Q: What surface does the binder cover, and what are the starting sequences?

A: It lies across the helices of the flagellar protein FlgN from Acidobacteriota, covering largely nonpolar patches bordered by charged side chains. The structures are computed, as is every outcome judged from their interfaces, and nothing here is measured.

Target, possibly one domain of the protein: MQNEIIQKVAVLMTEQTENYVELKDMTEQLSQALIAGEPVKIETLTRSGESKLLRMRSRLVEIASSLTSFAESRAAQETKTPLEESVREQFEDAAEQLLELAREFQILAKKASDLALAGSSFATACIQTCGLPPTTYSAPVLRDPEGVKKWA

Starting binder, an 82-residue minibinder and the first baseline: MKIKFKSIEEKLEELKKDVFTEEHLKTVLKPYVLAAKGIGGGGKRLIELYEALKDKEKRKKFKKLMKKGREALKELYEELNK

In silico complex, binder last:
Amino acid sequence: MQNEIIQKVAVLMTEQTENYVELKDMTEQLSQALIAGEPVKIETLTRSGESKLLRMRSRLVEIASSLTSFAESRAAQETKTPLEESVREQFEDAAEQLLELAREFQILAKKASDLALAGSSFATACIQTCGLPPTTYSAPVLRDPEGVKKWA
Amino acid sequence: MKIKFKSIEEKLEELKKDVFTEEHLKTVLKPYVLAAKGIGGGGKRLIELYEALKDKEKRKKFKKLMKKGREALKELYEELNK
């Protein structure tokens, strides 16, 4: 039971790591599209990126739910059974990879945000030079509130 | 062999701190939100811009400003990635 839960979480974490790798590539493409001034490509990439990030959030909620189940199962035990060594090693490796990629991508996302902010501000100024009002775009709302916190 | 003394509990605590947070999720989403703001409104906005750029003087000024902006963005990108 506990070994199966942890193995499942390790698989989900490996898949999430792959999602961060893909997101790195998409973010580089976004940066290049901003530099090249390609609005259709920017629109396509922002739609795809927002969709992927919503799915990645769902995956984190699933991971958190599984870890809550693990903690509950373990707390119900009078004597805590050790996990199999191979299962523990699989989890530790998957978690280390996920931490590494998530931390790396957070740094990259901050740099891309600086670029996107500059590009957005400039595009707005150019559009206003033509006498058009500023955009009223609203950011997508992440509507799964506190789902990530439930495993805490 | 490297240090292998981290427990599952230590890994969970690192994940809670750095990955399973709303702040991390906001940070990773932010470049996409900001880029989307810059293009604004989609097709309706593009039609309005197209109509405005029928004026030759506005079109000339817009093209000049866009060229300078792209050059500045390229320089910023290169500086951020040194």
């Amino acid at each position: 039971m506990q070994n199966e839960i942890i193995q499942k979480v390790a698989v989900l974490m490996t898949e999430q790591t792959e999602n961060y790798v893909e997101l790195k590539d998409m973010t580089e493409q976004l940066s290049q599209a901003l530099i090249a001034g390609e609005p259709v490509k920017i629109e396509t990439l922002t739609r795809s990126g927002e969709s992927k990030l919503l799915r990645m959030r769902s995956r984190l909620v699933e991971i958190a739910s599984s870890l809550t189940s693990f903690a509950e199962s373990r707390a119900a035990q009078e004597t805590k059974t050790p996990l199999e060594e191979s299962v523990r090693e699989q989890f530790e490796d998957a978690a280390e990879q996920l931490l590494e990629l998530a931390r790396e991508f957070q740094i990259l996302a901050k740099k891309a945000s600086d670029l996107a902010l500059a590009g957005s501000s400039f595009a707005t100024a150019c559009i206003q030079t033509c006498g058009l009002p500023p955009t009223t775009y609203s950011a997508p709302v992440l509507r799964d509130p506190e789902g990530v916190k439930k495993w805490a | 062999m490297k240090i292998k003394f981290k427990s599952i509990e230590e890994k969970l605590e690192e994940l809670k701190k750095d990955v399973f947070t709303e702040e991390h999720l906001k940070t990773v989403l932010k470049p996409y939100v900001l880029a989307a703001k810059g293009i604004g409104g989609g097709g309706k906005r593009l039609i309005e811009l197209y109509e405005a750029l029928k004026d030759k003087e506005k079109r000339k000024k817009f093209k000049k400003l866009m060229k300078k902006g792209r050059e500045a963005l390229k320089e910023l990108y290169e500086e951020l990635n040194k």

Q: Does P31A+L80K help or harm predicted binding?

A: It harms it. In the binder's second helix, Pro31 rests against target Ala109, Ala112 and Ser113, and alanine no longer reaches Ala109. In the third helix, Lys80 adds a salt bridge to target Asp114, but the pair still falls short and is dropped.

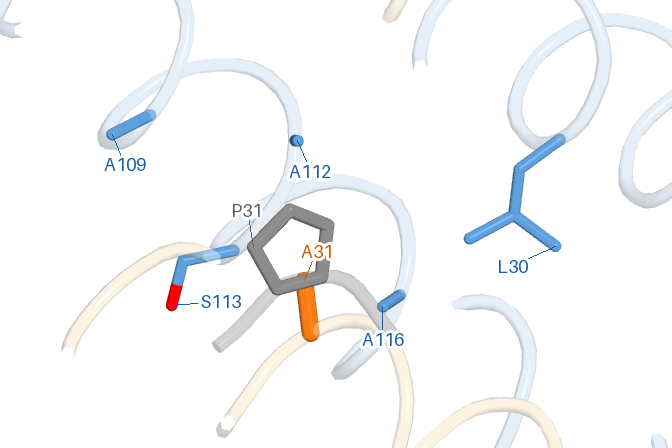
P31A beside target Ala109, Ala112 and Ser113, with the old side chain gray, the new one orange and target residues blue. Dashes in these pictures mark polar contacts in a single prediction; the text goes by what most predictions agree on, which may be fewer bonds.

Q: Does the F20Y+K37M variant gain or lose predicted affinity?

A: It loses a great deal, and no reliable complex emerges. In the baseline, the binder's loop residue Phe20 sits among target Leu60, Ile63, Val148 and Trp151, while Lys37 touches target Tyr137. A hydroxyl may be unwelcome in that oily patch, though neither change is isolated.

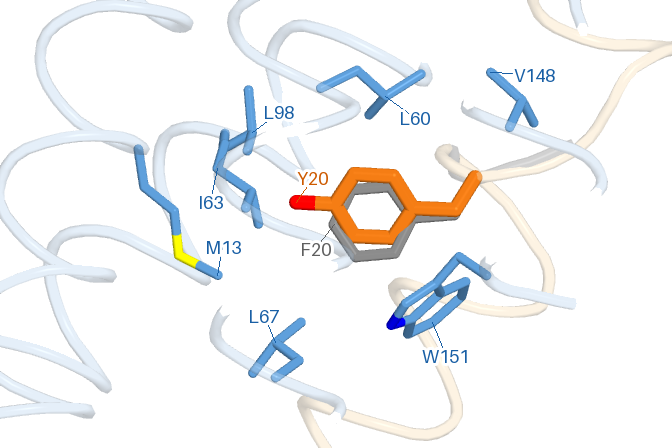
F20Y with target Leu60, Ile63, Val148 and Trp151.

Q: Is K11L+K30D predicted to be a stronger binder, a weaker one, or no different?

A: No different, so the baseline stays. In the binder's first helix, leucine at 11 trades a salt bridge with target Glu96 for contact along Glu92, Ala95 and Glu96. Binder Asp30 only grazes target Ser113, which lysine leaned against.

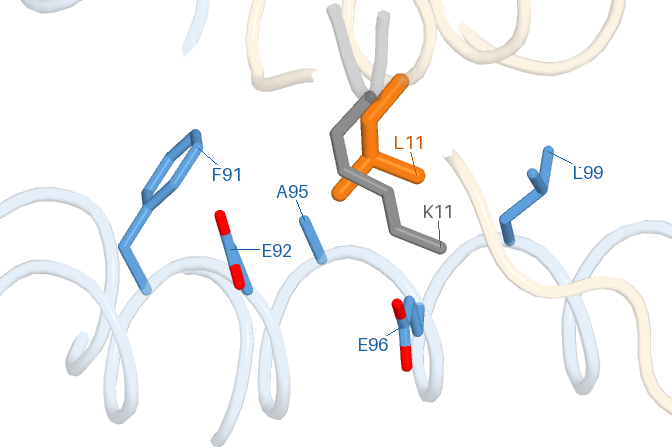
K11L with target Glu92, Ala95 and Glu96.

Q: What's the computed binding verdict on E14Y+I39A?

A: Very unfavorable, with the binder's placement left uncertain. The changes remove binder Glu14's salt bridge to target Arg103 and most of the side chain that Ile39 sets against target Pro39, Ile42 and Glu43. Either could be responsible.

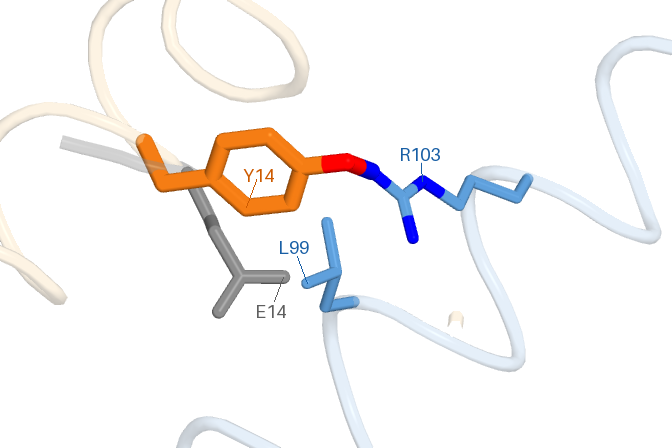
E14Y with target Leu99 and Arg103.

Q: With K58E+L73F in the binder, would the modelled complex be more or less stable?

A: Much less stable. Both sit in the third helix, where glutamate at 58 gives up lysine's contact with target Cys130. Binder Phe73 keeps leucine's target neighbors, Ile35, Leu115, Ala118 and Gly119, and adds Phe122. The ring may crowd this site, but the contacts leave so large a loss unexplained.

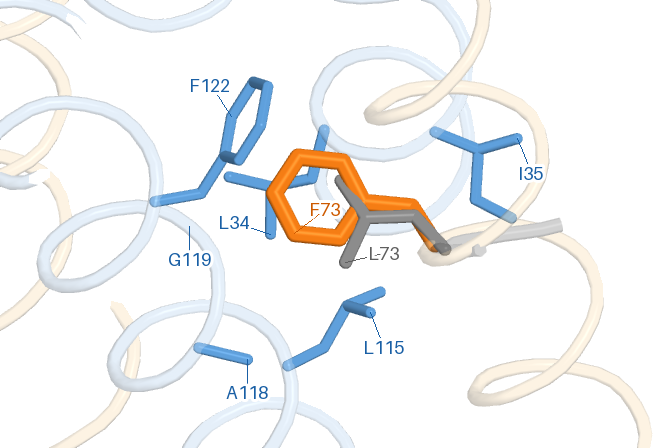
L73F with target Ile35, Leu115, Ala118, Gly119 and Phe122.

Q: Is A35I+K37H expected to help or harm binding?

A: Neither, really, and it is not kept. Binder Ile35 extends beyond alanine's contact with target Leu30 to Leu34, Thr46 and Ala116, while binder His37 merely brushes target Tyr137, lysine's former partner. A gain and a loss may cancel.

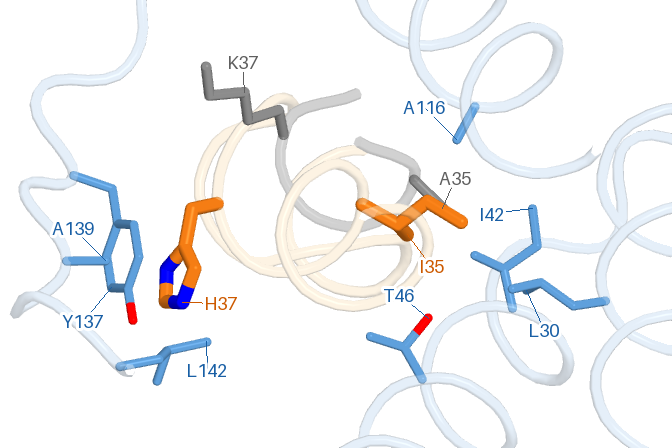
A35I+K37H with target Leu30, Thr46, Ala116 and Tyr137.

Q: Does Y32E gain or lose affinity in the prediction?

A: It loses heavily. Binder Tyr32 fills a pocket lined by target Leu23, Leu30, Leu45, Thr46, Gly49 and Leu53, hydrogen-bonding to the side chain and backbone of Thr27. With glutamate, the binder shifts and the residue ends up against target Leu117. Burying a charge among leucines is probably too costly.

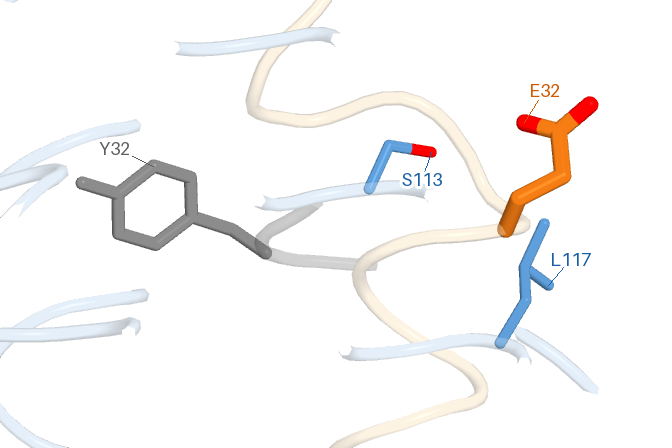
Y32E with target Ser113 and Leu117, the old binder laid onto the new pose.

Q: Where do the predictions put V33L+A36L+K37D+L73Y: stronger, weaker or unchanged?

A: Far weaker, with no trustworthy binding arrangement. In the baseline, binder Val33 meets target Ala139, Ala36 meets target Thr46 and Tyr137, and Lys37 also meets Tyr137. Binder Leu73 lies against target Ala118 and Gly119. Larger side chains may overfill these spots, but the blame cannot be divided.

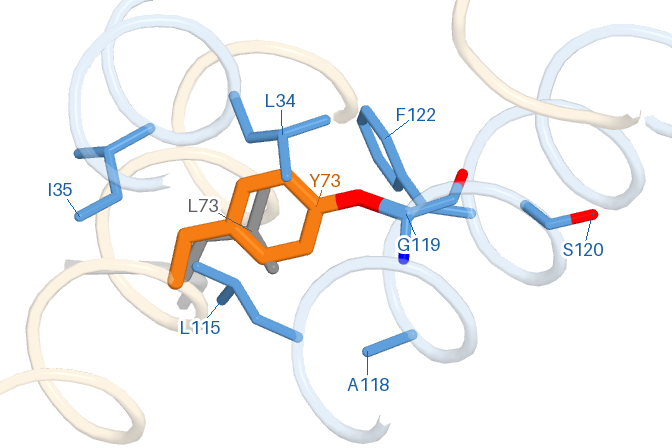
L73Y with target Ile35, Leu115, Ala118 and Gly119.

Q: What's the predicted verdict on E14M+Y77F?

A: Unfavorable: weaker binding. Binder Met14 still touches target Leu99 but cannot form the salt bridge to Arg103. Binder Phe77 stays against target Ser31, Ile35 and Leu115, yet lacks the hydroxyl that hydrogen-bonds to Glu28 and Gln32. Either polar loss could matter.

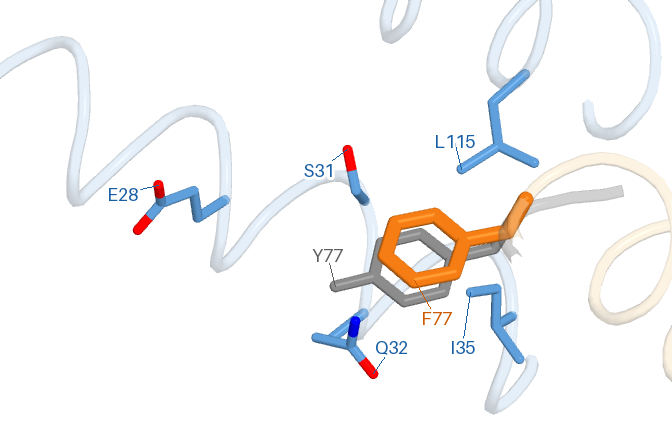
Y77F with target Glu28, Ser31, Gln32, Ile35 and Leu115.

Q: Would G43A make the computed complex more or less stable?

A: More stable, and this candidate becomes the baseline. Gly43, in the binder's second helix, has no consistent partner, whereas alanine's methyl group reaches target Pro39. Alanine also favors a helix more than glycine does, so both packing and a steadier backbone may contribute.

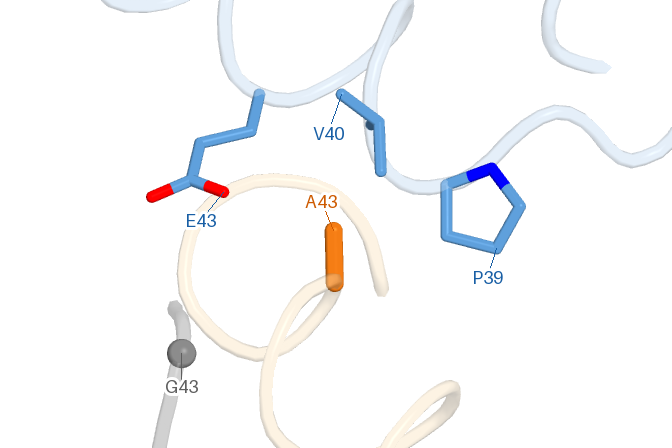
G43A with target Pro39, Val40 and Glu43, the old binder laid onto the new pose.

Q: Does E14D+L49V help or harm modelled binding?

A: Neither, so the baseline stands. Binder Asp14 keeps contact with target Leu99 but loses the salt bridge to Arg103. Binder Val49 settles against target Leu132, where leucine made only glancing contact. The bridge looks dispensable, unless valine compensates.

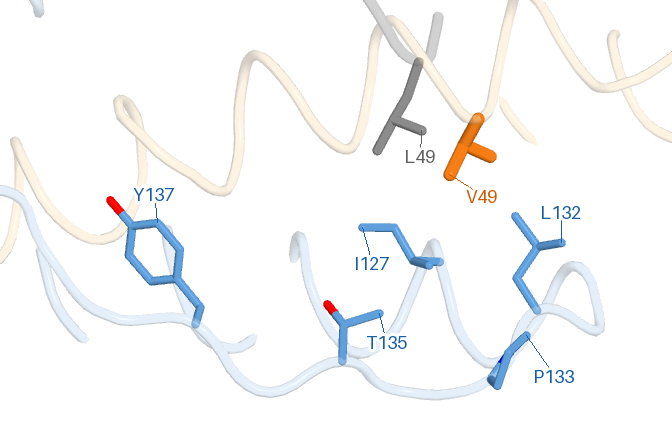
L49V with target Ile127, Leu132, Pro133 and Thr135.

Q: Does the L25F+F62I variant gain or lose expected affinity?

A: It gains, and both changes join the baseline. In the second helix, binder Phe25 keeps leucine's contact with target Arg57 and adds Leu53, plausibly because a broad ring covers more nonpolar surface. In the third, binder Ile62 retains target Cys130 but gives up Cys126 and Leu132. Neither change can claim the gain alone.

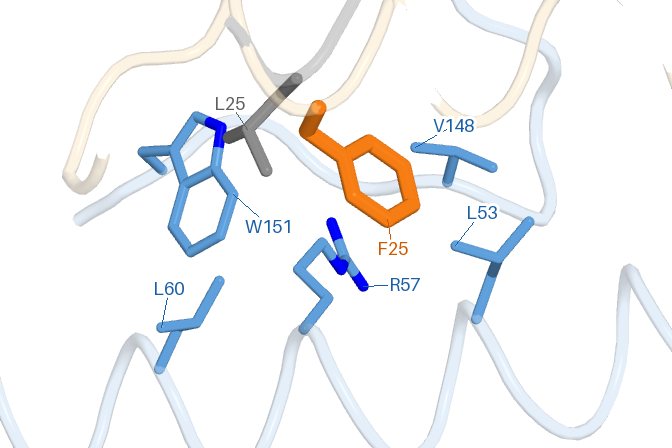
L25F with target Leu53, Arg57 and Leu60.

Q: Is K11Y+E14F modelled as stronger, weaker or unchanged?

A: Essentially unchanged, and it is set aside. Binder Tyr11 replaces the salt bridge to target Glu96 with a hydrogen bond and adds contact with Glu92. Binder Phe14 stays on target Leu99 without bridging to Arg103. Binder Lys4 now pairs with target Glu96, perhaps making up some of the difference.

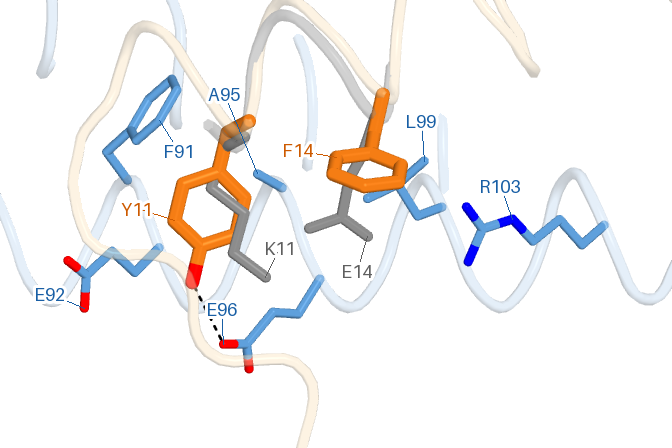
K11Y+E14F with target Glu92, Glu96, Leu99 and Arg103.

Q: What's the computed verdict on K11I?

A: Indifferent: no real change, so the baseline holds. Isoleucine keeps target Phe91 and picks up Glu92, while losing Ala95 and the Glu96 salt bridge. Binder Lys4 again takes over that pairing, which may be why position 11 can do without its charge.

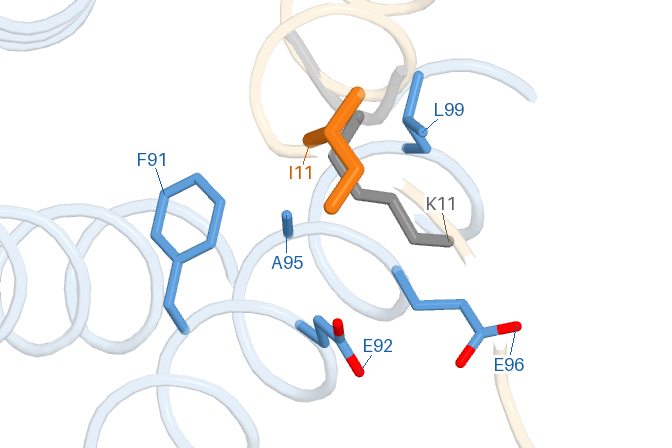
K11I with target Phe91, Glu92, Ala95 and Glu96.

Q: With Y32R, is the complex predicted to be more or less stable?

A: Less stable. Arginine still hydrogen-bonds to target Thr27 and lies along Thr46, Gly49 and Glu50, but loses tyrosine's contacts with Leu23, Leu30, Leu45 and Leu53. As with glutamate, a charged side chain seems a poor substitute for a ring that fills this pocket.

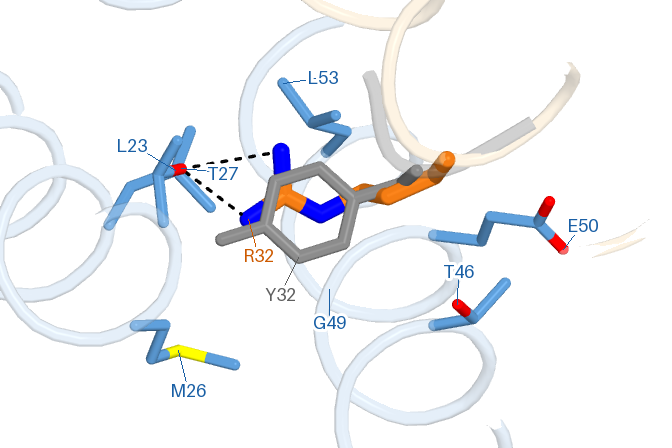
Y32R with target Leu23, Thr27, Thr46, Gly49, Glu50 and Leu53.

Q: Does L34I help or harm predicted binding?

A: Neither, really, and leucine stays. Binder Ile34 adds target Ala116 and Leu117 to the existing contact with Ser113, while binder Lys44 loses its links to target Pro39 and Glu43. Either aliphatic shape appears acceptable.

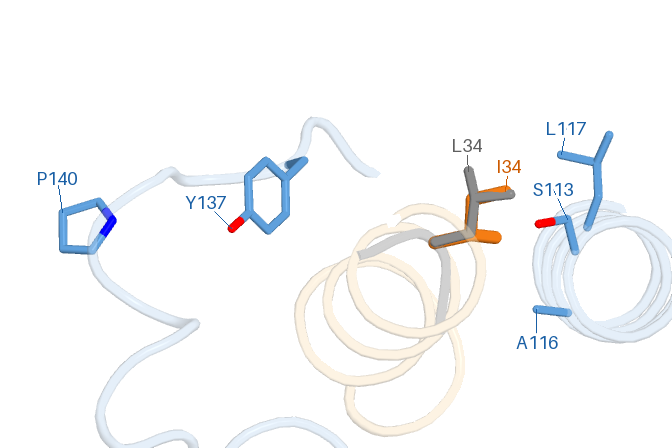
L34I with target Ser113, Ala116 and Leu117.

Q: Does V28W gain or lose computed affinity?

A: Neither; the baseline remains. Tryptophan keeps target Phe105, leaves Leu53, reaches Tyr20 and Leu60, and hydrogen-bonds to Gln106. Meanwhile binder His24 loses its hydrogen bond and packing with target Tyr20, so the large ring may simply displace a neighbor's contribution.

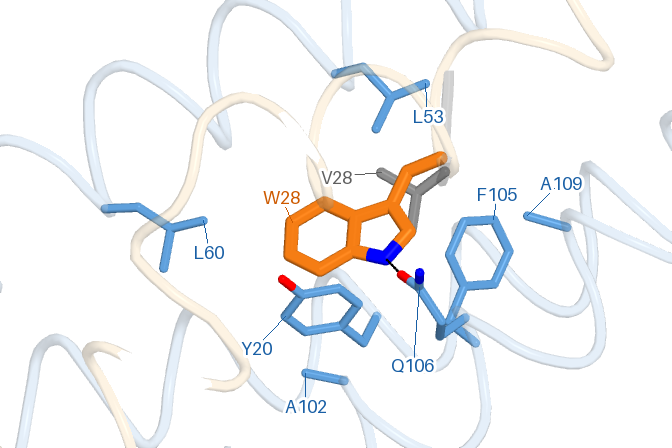
V28W with target Tyr20, Leu53, Leu60, Phe105 and Gln106.

Q: Is K11I+L12I+I39S+K61W expected to bind more strongly, more weakly or the same?

A: More strongly, and the whole set enters the baseline. Binder Ser39 exchanges isoleucine's contacts with target Leu34, Ile42 and Gly119 for hydrogen bonding to the backbone at Ala116 and Ser120, which a small hydroxyl can approach closely. Binder Ile12 adds target Phe70 to Leu67, and binder Trp61 meets target Tyr137 where lysine met Thr129. Binder Ile11 touches target Glu92 and drops the Glu96 salt bridge. Since K11I alone makes little difference, the gain probably involves the others.

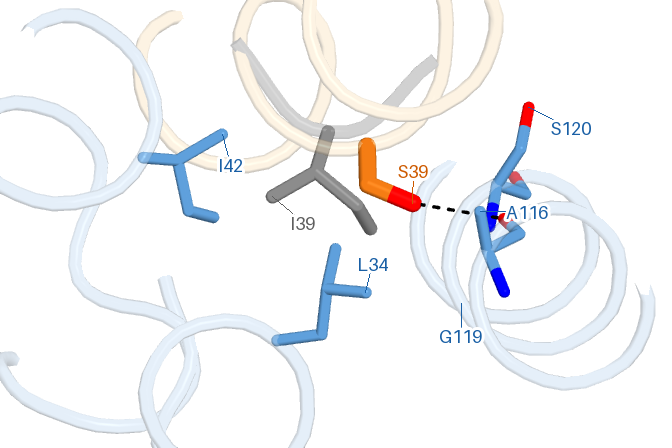
I39S with target Leu34, Ile42, Ala116, Gly119 and Ser120.

Q: What's the modelled verdict on E9D+K30R+P31R+A36S?

A: Unfavorable: weaker binding, so it is discarded. Binder Asp9 preserves the salt bridge to target Arg74, but binder Arg30 loses hold of target Ser113. Binder Arg31 trades target Ala112 for Lys110, approaching a like charge, and binder Ser36 brings a hydroxyl near target Leu30. Either could be costly, though neither is isolated.

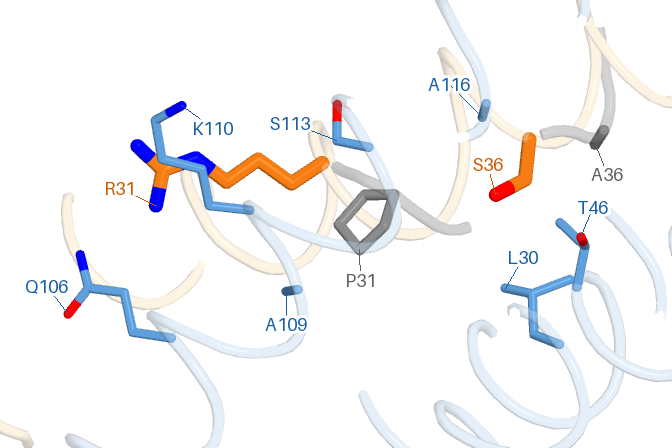
P31R+A36S with target Leu30, Thr46, Ala109, Lys110 and Ser113.

Q: Which design is best overall?

A: The one carrying K11I+L12I+L25F+I39S+G43A+K61W+F62I. It is predicted to bind far better than the start, and its interface is modelled with confidence.

Final binder: MKIKFKSIEEIIEELKKDVFTEEHFKTVLKPYVLAAKGSGGGAKRLIELYEALKDKEKRKWIKKLMKKGREALKELYEELNK

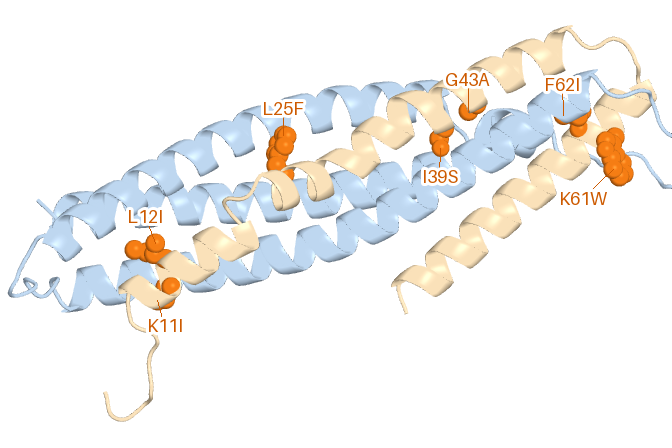
The whole final complex, target pale blue and binder pale orange, with side chains that differ from the start as orange spheres.

Q: What does this target want from a binder?

A: The predictions most clearly favor tyrosine at binder position 32, filling the leucine-lined pocket and hydrogen-bonding to target Thr27, and alanine over glycine at 43, beside target Pro39.

Evidence from combined changes is less direct. It favors keeping binder Phe20 on the oily patch around target Leu60, compact Pro31 against target Ala112, Leu73 near target Gly119, and Tyr77 with its hydroxyl toward target Glu28. The improved combinations supply nonpolar side chains at binder positions 12, 25, 61 and 62, and serine at 39 for the target's backbone. Binder positions 11, 28 and 34 tolerate other hydrophobic residues without a predicted gain.

The predictions argue against either charge at 32, and suggest caution with a hydroxyl at 20, aromatic rings at 73 or replacing Pro31. Extra contacts alone do not ensure stronger predicted binding, particularly when they come at a neighbor's expense.